# Reading a Binder Interface on a Gcn5-like N-acetyltransferase

The target is a Gcn5-like N-acetyltransferase from Paenibacillus.

Target sequence: MSSPHDPSSSPNHNHSMSGHHHPAQPEPLFHVHPMTEEEAQDICTWKYEPPYQLYGFLPWEQMKALGIEMGDPDIRRKQYVSVKNRKEELIGFAQYFPLVGVTRIGLGMRPDLLGHGKGAAFVQAIVSDAVRRHPEDEIDLEVLTWNHRAIRAYQTAGFLITDTYERPTPEGMGEFHCMVYQPEAHLAE

Starting binder sequence: SKMEGFMSLYDFIKKNIKDGDIREEENVRRTVSVFSEYNDIDLSEEKFEKIVDLRTEILNKKPPVKFGDNAGYVFGYLQKLFKKFLKKVK

Every structure and binding outcome below comes from a structure prediction model; none was measured in a laboratory.

## Helix 4 and the end of the chain

Problem: The starting design is the first incumbent, the design each step must beat. Step 1 makes two substitutions in the binder, Ile58Gln on helix 4 and Lys90Gln in the loop at the chain's end. Do they cost us anything in predicted binding to the target?

Solution: No, predicted binding improves, and both substitutions are carried forward. Ile58 only grazes the target's Val100, whereas Gln58 hydrogen-bonds to that residue's backbone. A polar side chain can make such a bond and isoleucine's cannot, which probably helps. Residue 90 has no steady target contact before or after. Binder Lys62 also gains a salt bridge with target Asp137, so the credit stays shared.

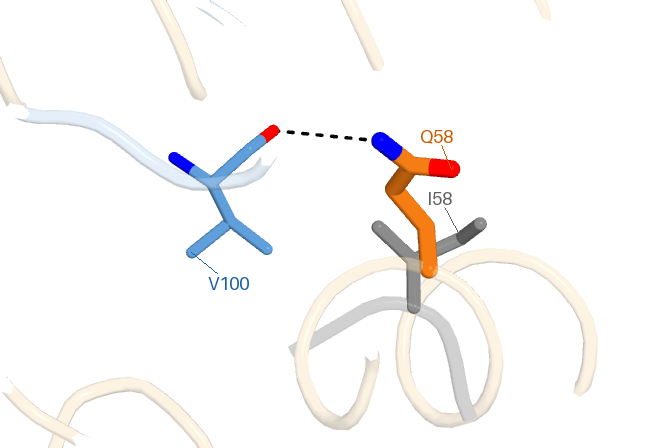
Ile58Gln near target Val100, with the old side chain in gray, the new one in orange and the target in blue. These views use one predicted model apiece and draw its polar contacts as dashes; the text goes by what most predictions agree on, which may be fewer bonds.

## The loop before helix 5

Problem: Step 2 makes Phe67Trp and Asp69Gly, both in the binder loop that leads into helix 5. Label the variant as a predicted gain, loss or neutral.

Solution: Gain, by the model's estimate, and this variant becomes the incumbent. Phe67 packs against target Phe97 and Pro98; Trp67 keeps both contacts and adds a hydrogen bond to the backbone of Pro98. Asp69 gives up its packing on target Ile68, and Gly69 merely brushes Phe97, but neighbouring Gly68 now forms a backbone-to-backbone hydrogen bond with target Glu69. Tryptophan pairs a large aromatic surface with a polar group, a plausible advantage here, though the two substitutions are not separated.

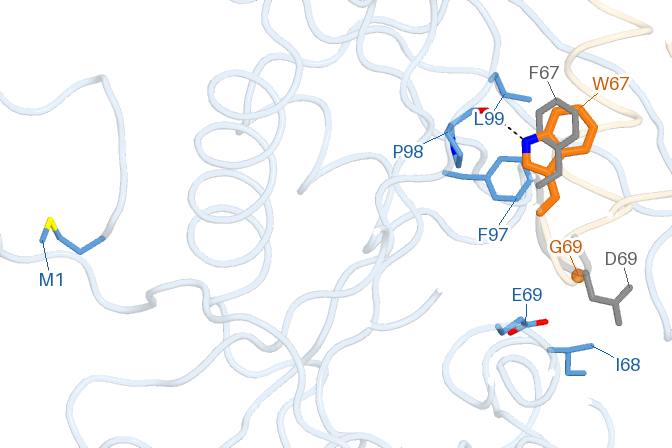
Phe67Trp and Asp69Gly beside target Met1, Ile68, Glu69, Phe97, Pro98 and Leu99.

Problem: Step 3 makes Asn70Gln in the same loop and Gly72Asp at the start of helix 5. Characterise the predicted binding outcome.

Solution: Impaired binding is predicted, so the incumbent stays. Gln70 keeps what Asn70 has: packing on target Glu69 and Phe97, and a hydrogen bond to Gln95. At position 72, a backbone hydrogen bond to target Arg167 gives way to a salt bridge and packing on the same residue. That looks like a fair exchange, so the contacts do not explain the loss.

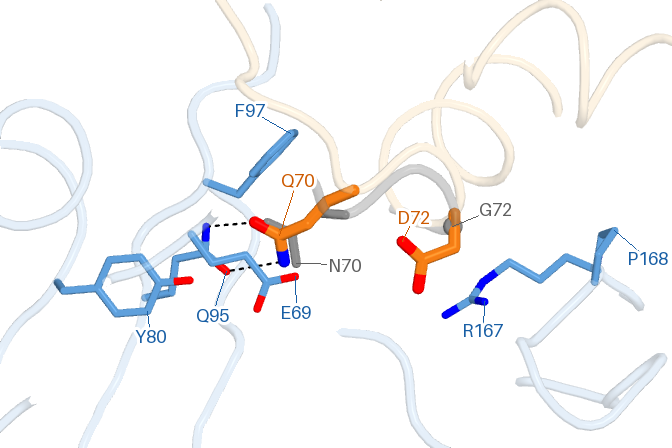
Asn70Gln and Gly72Asp beside target Glu69, Tyr80, Gln95, Phe97, Arg167 and Pro168.

## The aromatic face of helix 5

Problem: Step 4 makes Trp67Phe in the loop and Tyr73Phe on helix 5. Do these cost us anything in predicted binding?

Solution: No clear cost; predicted binding is about level, and the incumbent stays. Phe67 loses the packing on target Pro98 and the hydrogen bond to its backbone. Phe73 keeps Tyr73's packing on Phe97 and Arg104 and its backbone hydrogen bond to Arg104, and reaches Ile105 and Gly106 as well. Perhaps the loss at one position offsets a gain at the other, but the pair cannot show this.

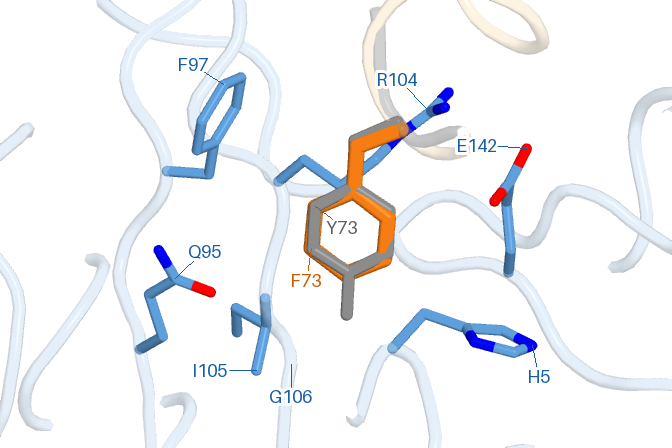
Tyr73Phe beside target His5, Gln95, Phe97, Arg104, Ile105, Gly106 and Glu142.

Problem: Step 5 makes Tyr73Trp and Tyr77Phe, both on helix 5. Gain, loss or neutral, as predicted?

Solution: Loss, and a large predicted one. Trp73 adds packing on target Gly106 but drops the backbone hydrogen bond to Arg104. Phe77 still packs on Leu99 and touches Val100, yet without a hydroxyl it cannot keep Tyr77's hydrogen bond to the Val100 backbone. Binder Lys83 also loses its bond to the backbone of Thr164. The lost polar contacts are a likely factor, with blame undivided.

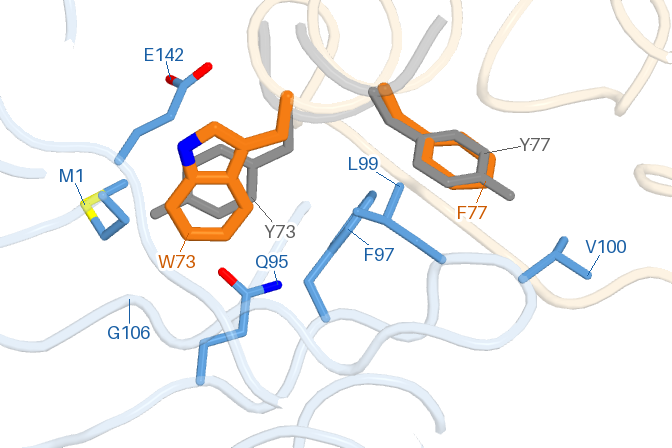
Tyr73Trp and Tyr77Phe beside target Met1, Gln95, Phe97, Leu99, Val100, Gly106 and Glu142.

## Helix 5 and its neighbours

Problem: Step 6 makes Lys66Ser in the loop and Gln79His on helix 5. Characterise the predicted outcome.

Solution: Badly impaired binding, according to the model, which no longer settles on a reliable placement for the binder. In the incumbent, Lys66 forms a salt bridge with target Asp72, packs on Ile75 and makes a backbone hydrogen bond to the target's own Gln79. Binder Gln79 packs on Tyr165 and hydrogen-bonds to the backbone of Glu166. Serine has no charge to offer Asp72, which may contribute.

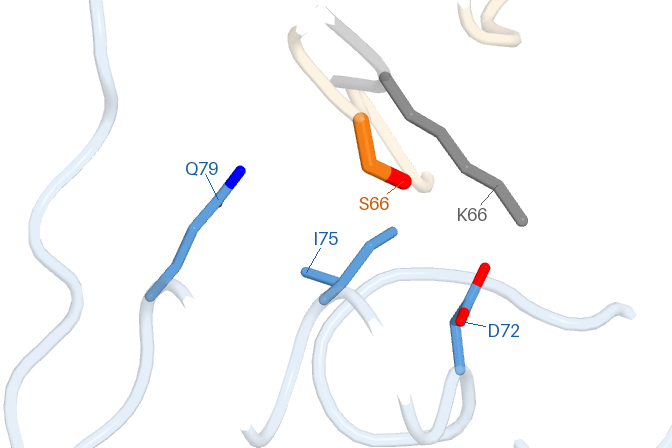
Lys66Ser beside target Asp72, Ile75 and Gln79.

Problem: Step 7 makes Tyr77Met and Lys80Gln, both on helix 5. Do they cost us anything in predicted binding?

Solution: Yes, a great deal of predicted binding is lost, and the new contacts cannot be read with confidence. Tyr77 had packed on target Leu99 and bonded to the Val100 backbone. Lys80 had packed on Cys178 and formed salt bridges with Glu138 and Asp140, despite sitting near the like-charged Arg104. Glutamine is neutral, so it cannot replace those salt bridges, a probable part of the cost.

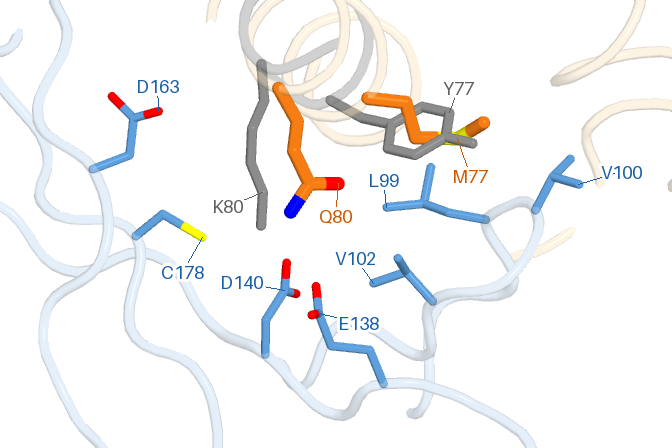
Tyr77Met and Lys80Gln, laid onto the earlier design's pose, beside target Leu99, Val100, Val102, Glu138, Asp140, Asp163 and Cys178.

Problem: Step 8 makes Tyr10Ser on helix 1 and Tyr77Asp on helix 5. Label the predicted effect as gain, loss or neutral.

Solution: Loss, again large in the prediction, with no dependable pose to inspect. Tyr10 had packed on target Pro168, and Tyr77 on Leu99 while bonding to the Val100 backbone. Both replacements are smaller and lack an aromatic ring, so lost packing is a reasonable suspicion for the pair.

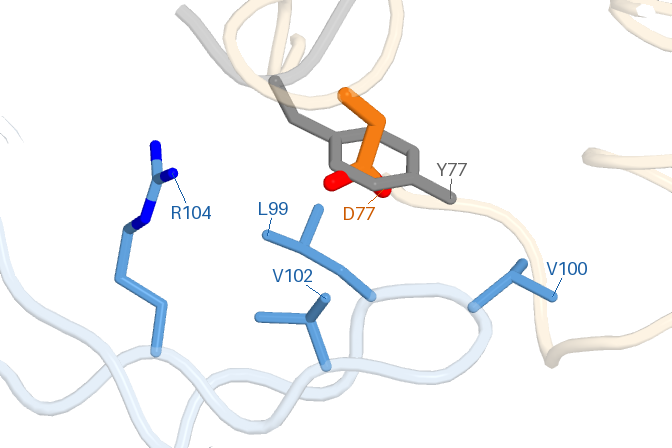
Tyr77Asp, laid onto the earlier design's pose, beside target Leu99, Val100, Val102 and Arg104.

Problem: Step 9 makes Asn70Tyr in the loop and Gln79Phe on helix 5. Characterise the predicted outcome.

Solution: Severely impaired binding is predicted, and the model is unsure where the binder sits. Asn70 had bonded to target Gln95 and packed on Glu69 and Phe97; Gln79 had packed on Tyr165 and bonded to the Glu166 backbone. Phenylalanine's side chain cannot make that last bond, one possible reason. Tyrosine's greater bulk at position 70 could matter too, but nothing here separates them.

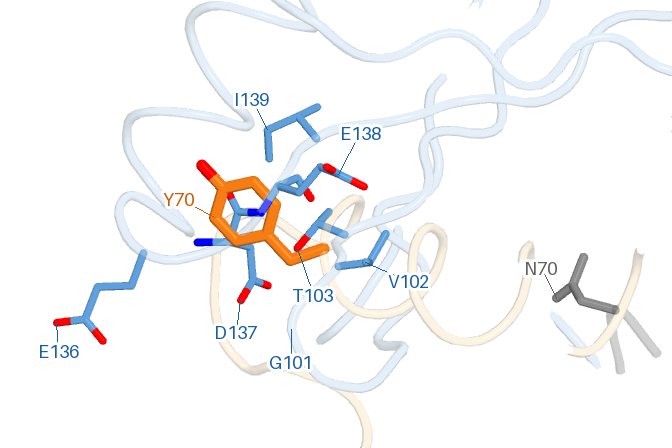
Asn70Tyr, laid onto the earlier design's pose, beside target Gly101, Val102, Thr103, Glu136, Asp137, Glu138 and Ile139.

## Helix 4 revisited

Problem: Step 10 makes a single substitution, Gln58His on helix 4. Does it cost us anything in predicted binding?

Solution: No, predicted binding improves, and His58 enters the new incumbent. It keeps Gln58's hydrogen bond to the backbone of target Val100 and also packs against that residue. The likely benefit is a ring that offers both polarity and surface. Because the substitution stands alone, the predicted gain belongs to it.

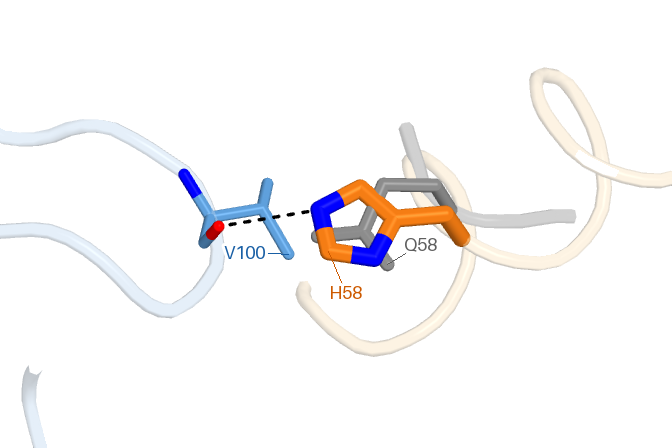
Gln58His beside target Val100.

## Position 73 and its surroundings

Problem: Step 11 makes Asp19Thr on helix 2 and Tyr73Trp on helix 5. Gain, loss or neutral in predicted binding?

Solution: Loss, a plain one by prediction. Residue 19 has no steady target contact in either form. Trp73 keeps Tyr73's packing on target Phe97 and Arg104 and its backbone hydrogen bond to Arg104, and adds packing on Gln95 and Gly106. More contact accompanies a poorer result; tryptophan's extra bulk may fit badly, though the contacts do not show it.

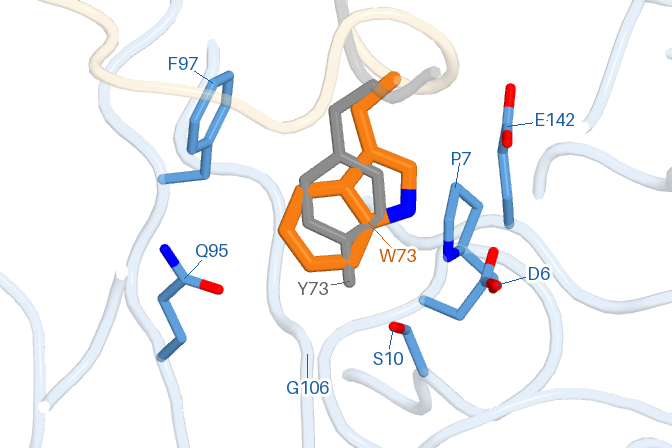
Tyr73Trp beside target Asp6, Pro7, Ser10, Gln95, Phe97, Gly106 and Glu142.

Problem: Step 12 makes Leu59Ile on helix 4 and Tyr73Thr on helix 5. Characterise the predicted outcome.

Solution: Strongly impaired binding in the model. Residue 59 grazes target Val100 before and after. Thr73 still packs on Phe97 and Arg104, but trades the backbone hydrogen bond to Arg104 for a side-chain bond to the backbone of Met1. Losing the aromatic ring is a plausible cause, not an isolated one.

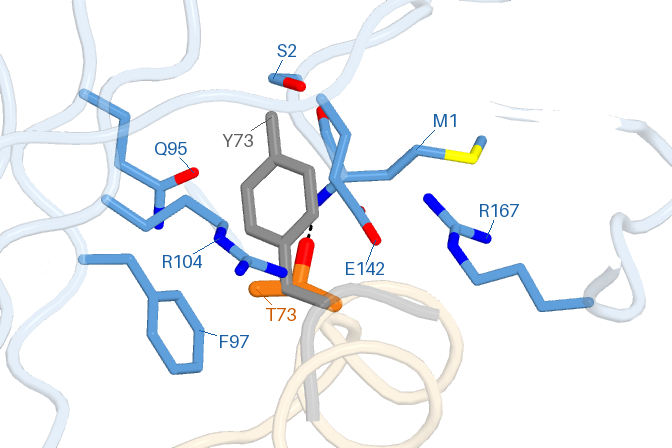
Tyr73Thr beside target Met1, Ser2, Gln95, Phe97, Arg104, Glu142 and Arg167.

Problem: Step 13 makes Tyr73Trp and Lys87Arg, both on helix 5. Do they cost us anything in predicted binding?

Solution: Yes, some predicted binding is lost. Residue 87 has no steady target contact as lysine or arginine, and both carry positive charge. Trp73 again adds target Gln95 and Gly106 to Tyr73's contacts. Suspicion leans towards the tryptophan, but the added contacts themselves offer no explanation.

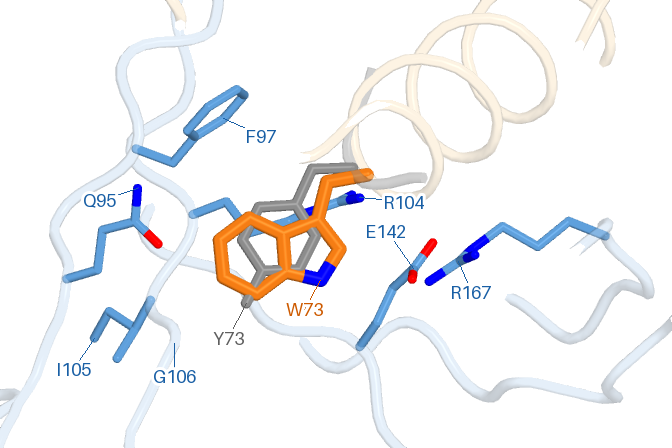
Tyr73Trp beside target Gln95, Phe97, Arg104, Ile105, Gly106, Glu142 and Arg167.

Problem: Step 14 makes Lys66Glu in the loop and Tyr73Trp on helix 5. Gain, loss or neutral, as predicted?

Solution: Loss, and a heavy one in the model's view. Lys66 gives up its salt bridge with target Asp72 and its packing on Ile75, while Glu66 sits near Asp74, another negative charge. Trp73 makes the same broader contacts as before. Binder Gly68 and Asn70 also lose their hydrogen bonds to target Glu69 and Gln95. Charge repulsion at position 66 probably adds to the damage.

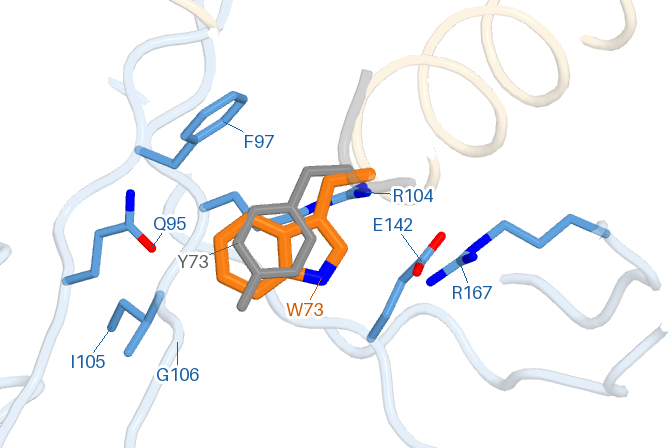
Tyr73Trp, made alongside Lys66Glu, beside target Gln95, Phe97, Arg104, Ile105, Gly106, Glu142 and Arg167.

## Loop, helix 3 and helix 5

Problem: Step 15 makes Trp67Ile and Asn70His in the loop before helix 5. Characterise the predicted outcome.

Solution: Greatly impaired binding is predicted. Trp67 had packed on target Phe97 and Leu99 and bonded to the Pro98 backbone; Ile67 only skims Phe97. His70 keeps the bond to Gln95 and packs on Glu69, Gln95 and Phe97. The contacts point to position 67, where isoleucine lacks both the aromatic surface and the polar group.

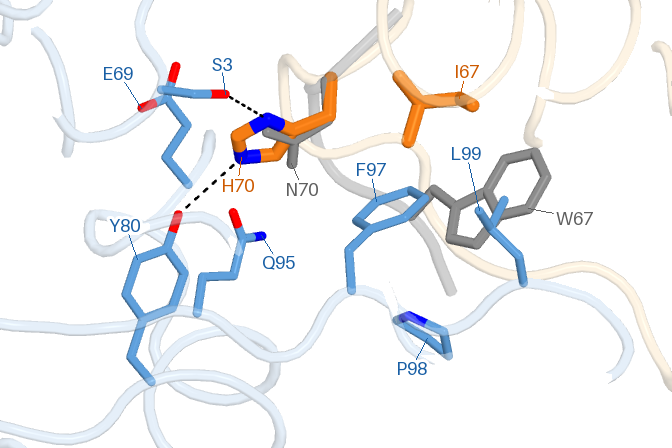
Trp67Ile and Asn70His beside target Ser3, Glu69, Tyr80, Gln95, Phe97, Pro98 and Leu99.

Problem: Step 16 makes Tyr38Asp on helix 3 and Tyr73Lys on helix 5. Do they cost us anything in predicted binding?

Solution: Yes, much of it is lost in the prediction, and no trustworthy pose remains. Tyr38 had hydrogen-bonded to target Glu166, and Tyr73 had packed on Phe97 and Arg104 with a backbone bond to Arg104. Each replacement brings a charge matching that of a target residue its predecessor touched, so repulsion is a fair inference.

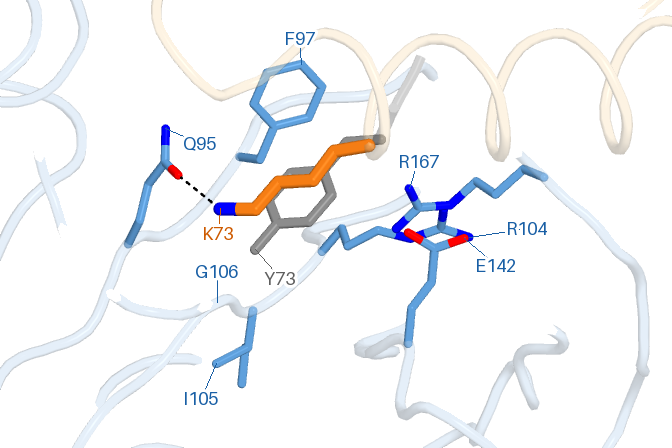
Tyr73Lys beside target Gln95, Phe97, Arg104, Ile105, Gly106, Glu142 and Arg167.

Problem: Step 17 makes Gly68Ser in the loop and Tyr73Leu on helix 5. Gain, loss or neutral in predicted binding?

Solution: Loss, a large one as modelled. Ser68 bonds to the backbone of target Glu69 through its side chain, where Gly68 had used its own backbone. Leu73 keeps the backbone bond to Arg104 and packs on that residue, but no longer on Phe97. The missing aromatic contact is a likely contributor, with Ser68 not excluded.

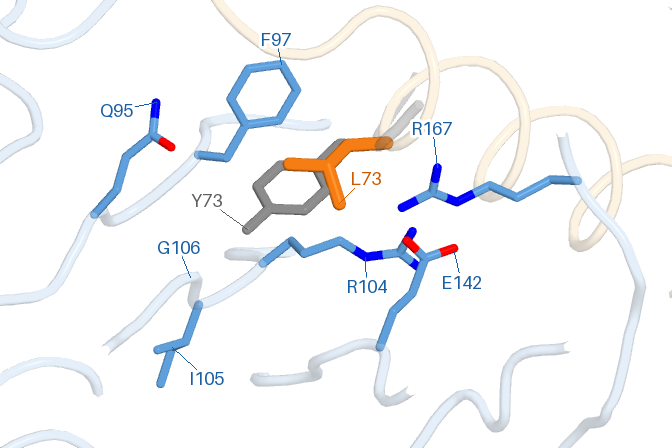
Tyr73Leu beside target Gln95, Phe97, Arg104, Ile105, Gly106, Glu142 and Arg167.

Problem: Step 18 makes Tyr77Phe and Gln79Asn, both on helix 5. Characterise the predicted outcome.

Solution: Heavily impaired binding, the model suggests. Phe77 packs on target Leu99, Val100 and Val102 but loses the bond to the Val100 backbone. The shorter Asn79 only skims Tyr165 and loses the bond to the Glu166 backbone. Lys83 again drops its bond to the Thr164 backbone. Lost hydrogen bonding is the probable theme, shared between both positions.

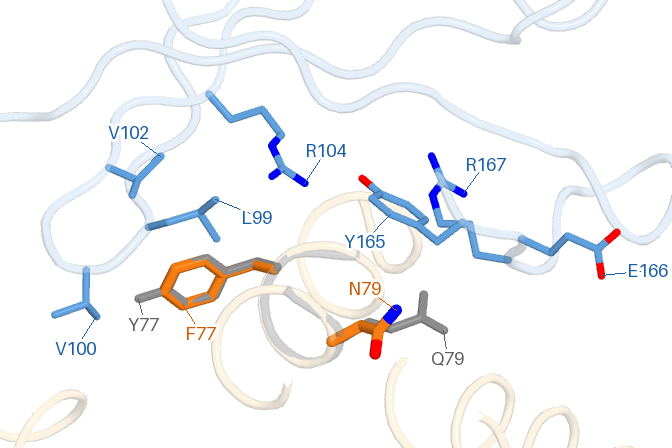
Tyr77Phe and Gln79Asn beside target Leu99, Val100, Val102, Arg104, Tyr165, Glu166 and Arg167.

## What this target wants from a binder

The best design overall is the incumbent set by Gln58His. It differs from the start by Ile58His, Phe67Trp, Asp69Gly and Lys90Gln, and is predicted to bind far better.

Best binder sequence: SKMEGFMSLYDFIKKNIKDGDIREEENVRRTVSVFSEYNDIDLSEEKFEKIVDLRTEHLNKKPPVKWGGNAGYVFGYLQKLFKKFLKKVQ

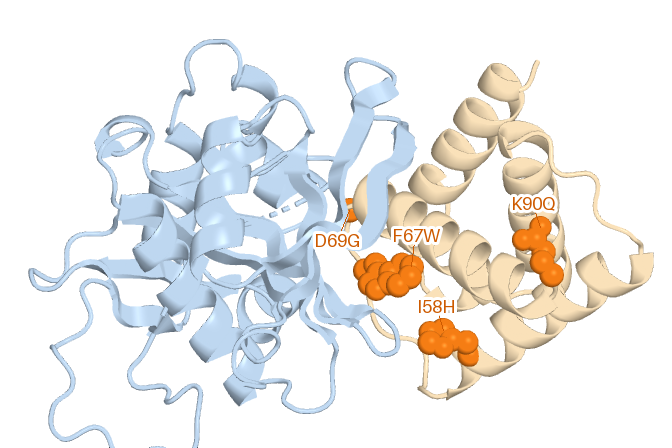
The whole complex, with the target in pale blue, the binder in pale orange and the side chains that differ from the start as orange spheres.

The predictions favor a polar side chain at position 58 that can bond to the Val100 backbone, and histidine, which also packs there, over glutamine. This is the one lesson drawn from a substitution tested alone.

At position 67 they favor an aromatic residue against Phe97 and its neighbours. Tryptophan arrives with a gain, phenylalanine in a variant that holds level, and isoleucine in one that falls far behind, each with a partner. Position 73 also appears to want a ring of moderate size: phenylalanine appears without clear cost, while every variant with tryptophan, threonine, leucine or lysine does worse. More contact there is no guarantee of better predicted binding.

Tyr77 and Gln79 seem best kept, for packing combined with hydrogen bonds to the target's backbone. Every variant that changes either one falls far behind, though never with that change alone. At positions 66 and 80, lysine suits the target's acidic residues, and losing its positive charge is best avoided. Asn70 is also safest left as it is, although its own share in the losses is unclear.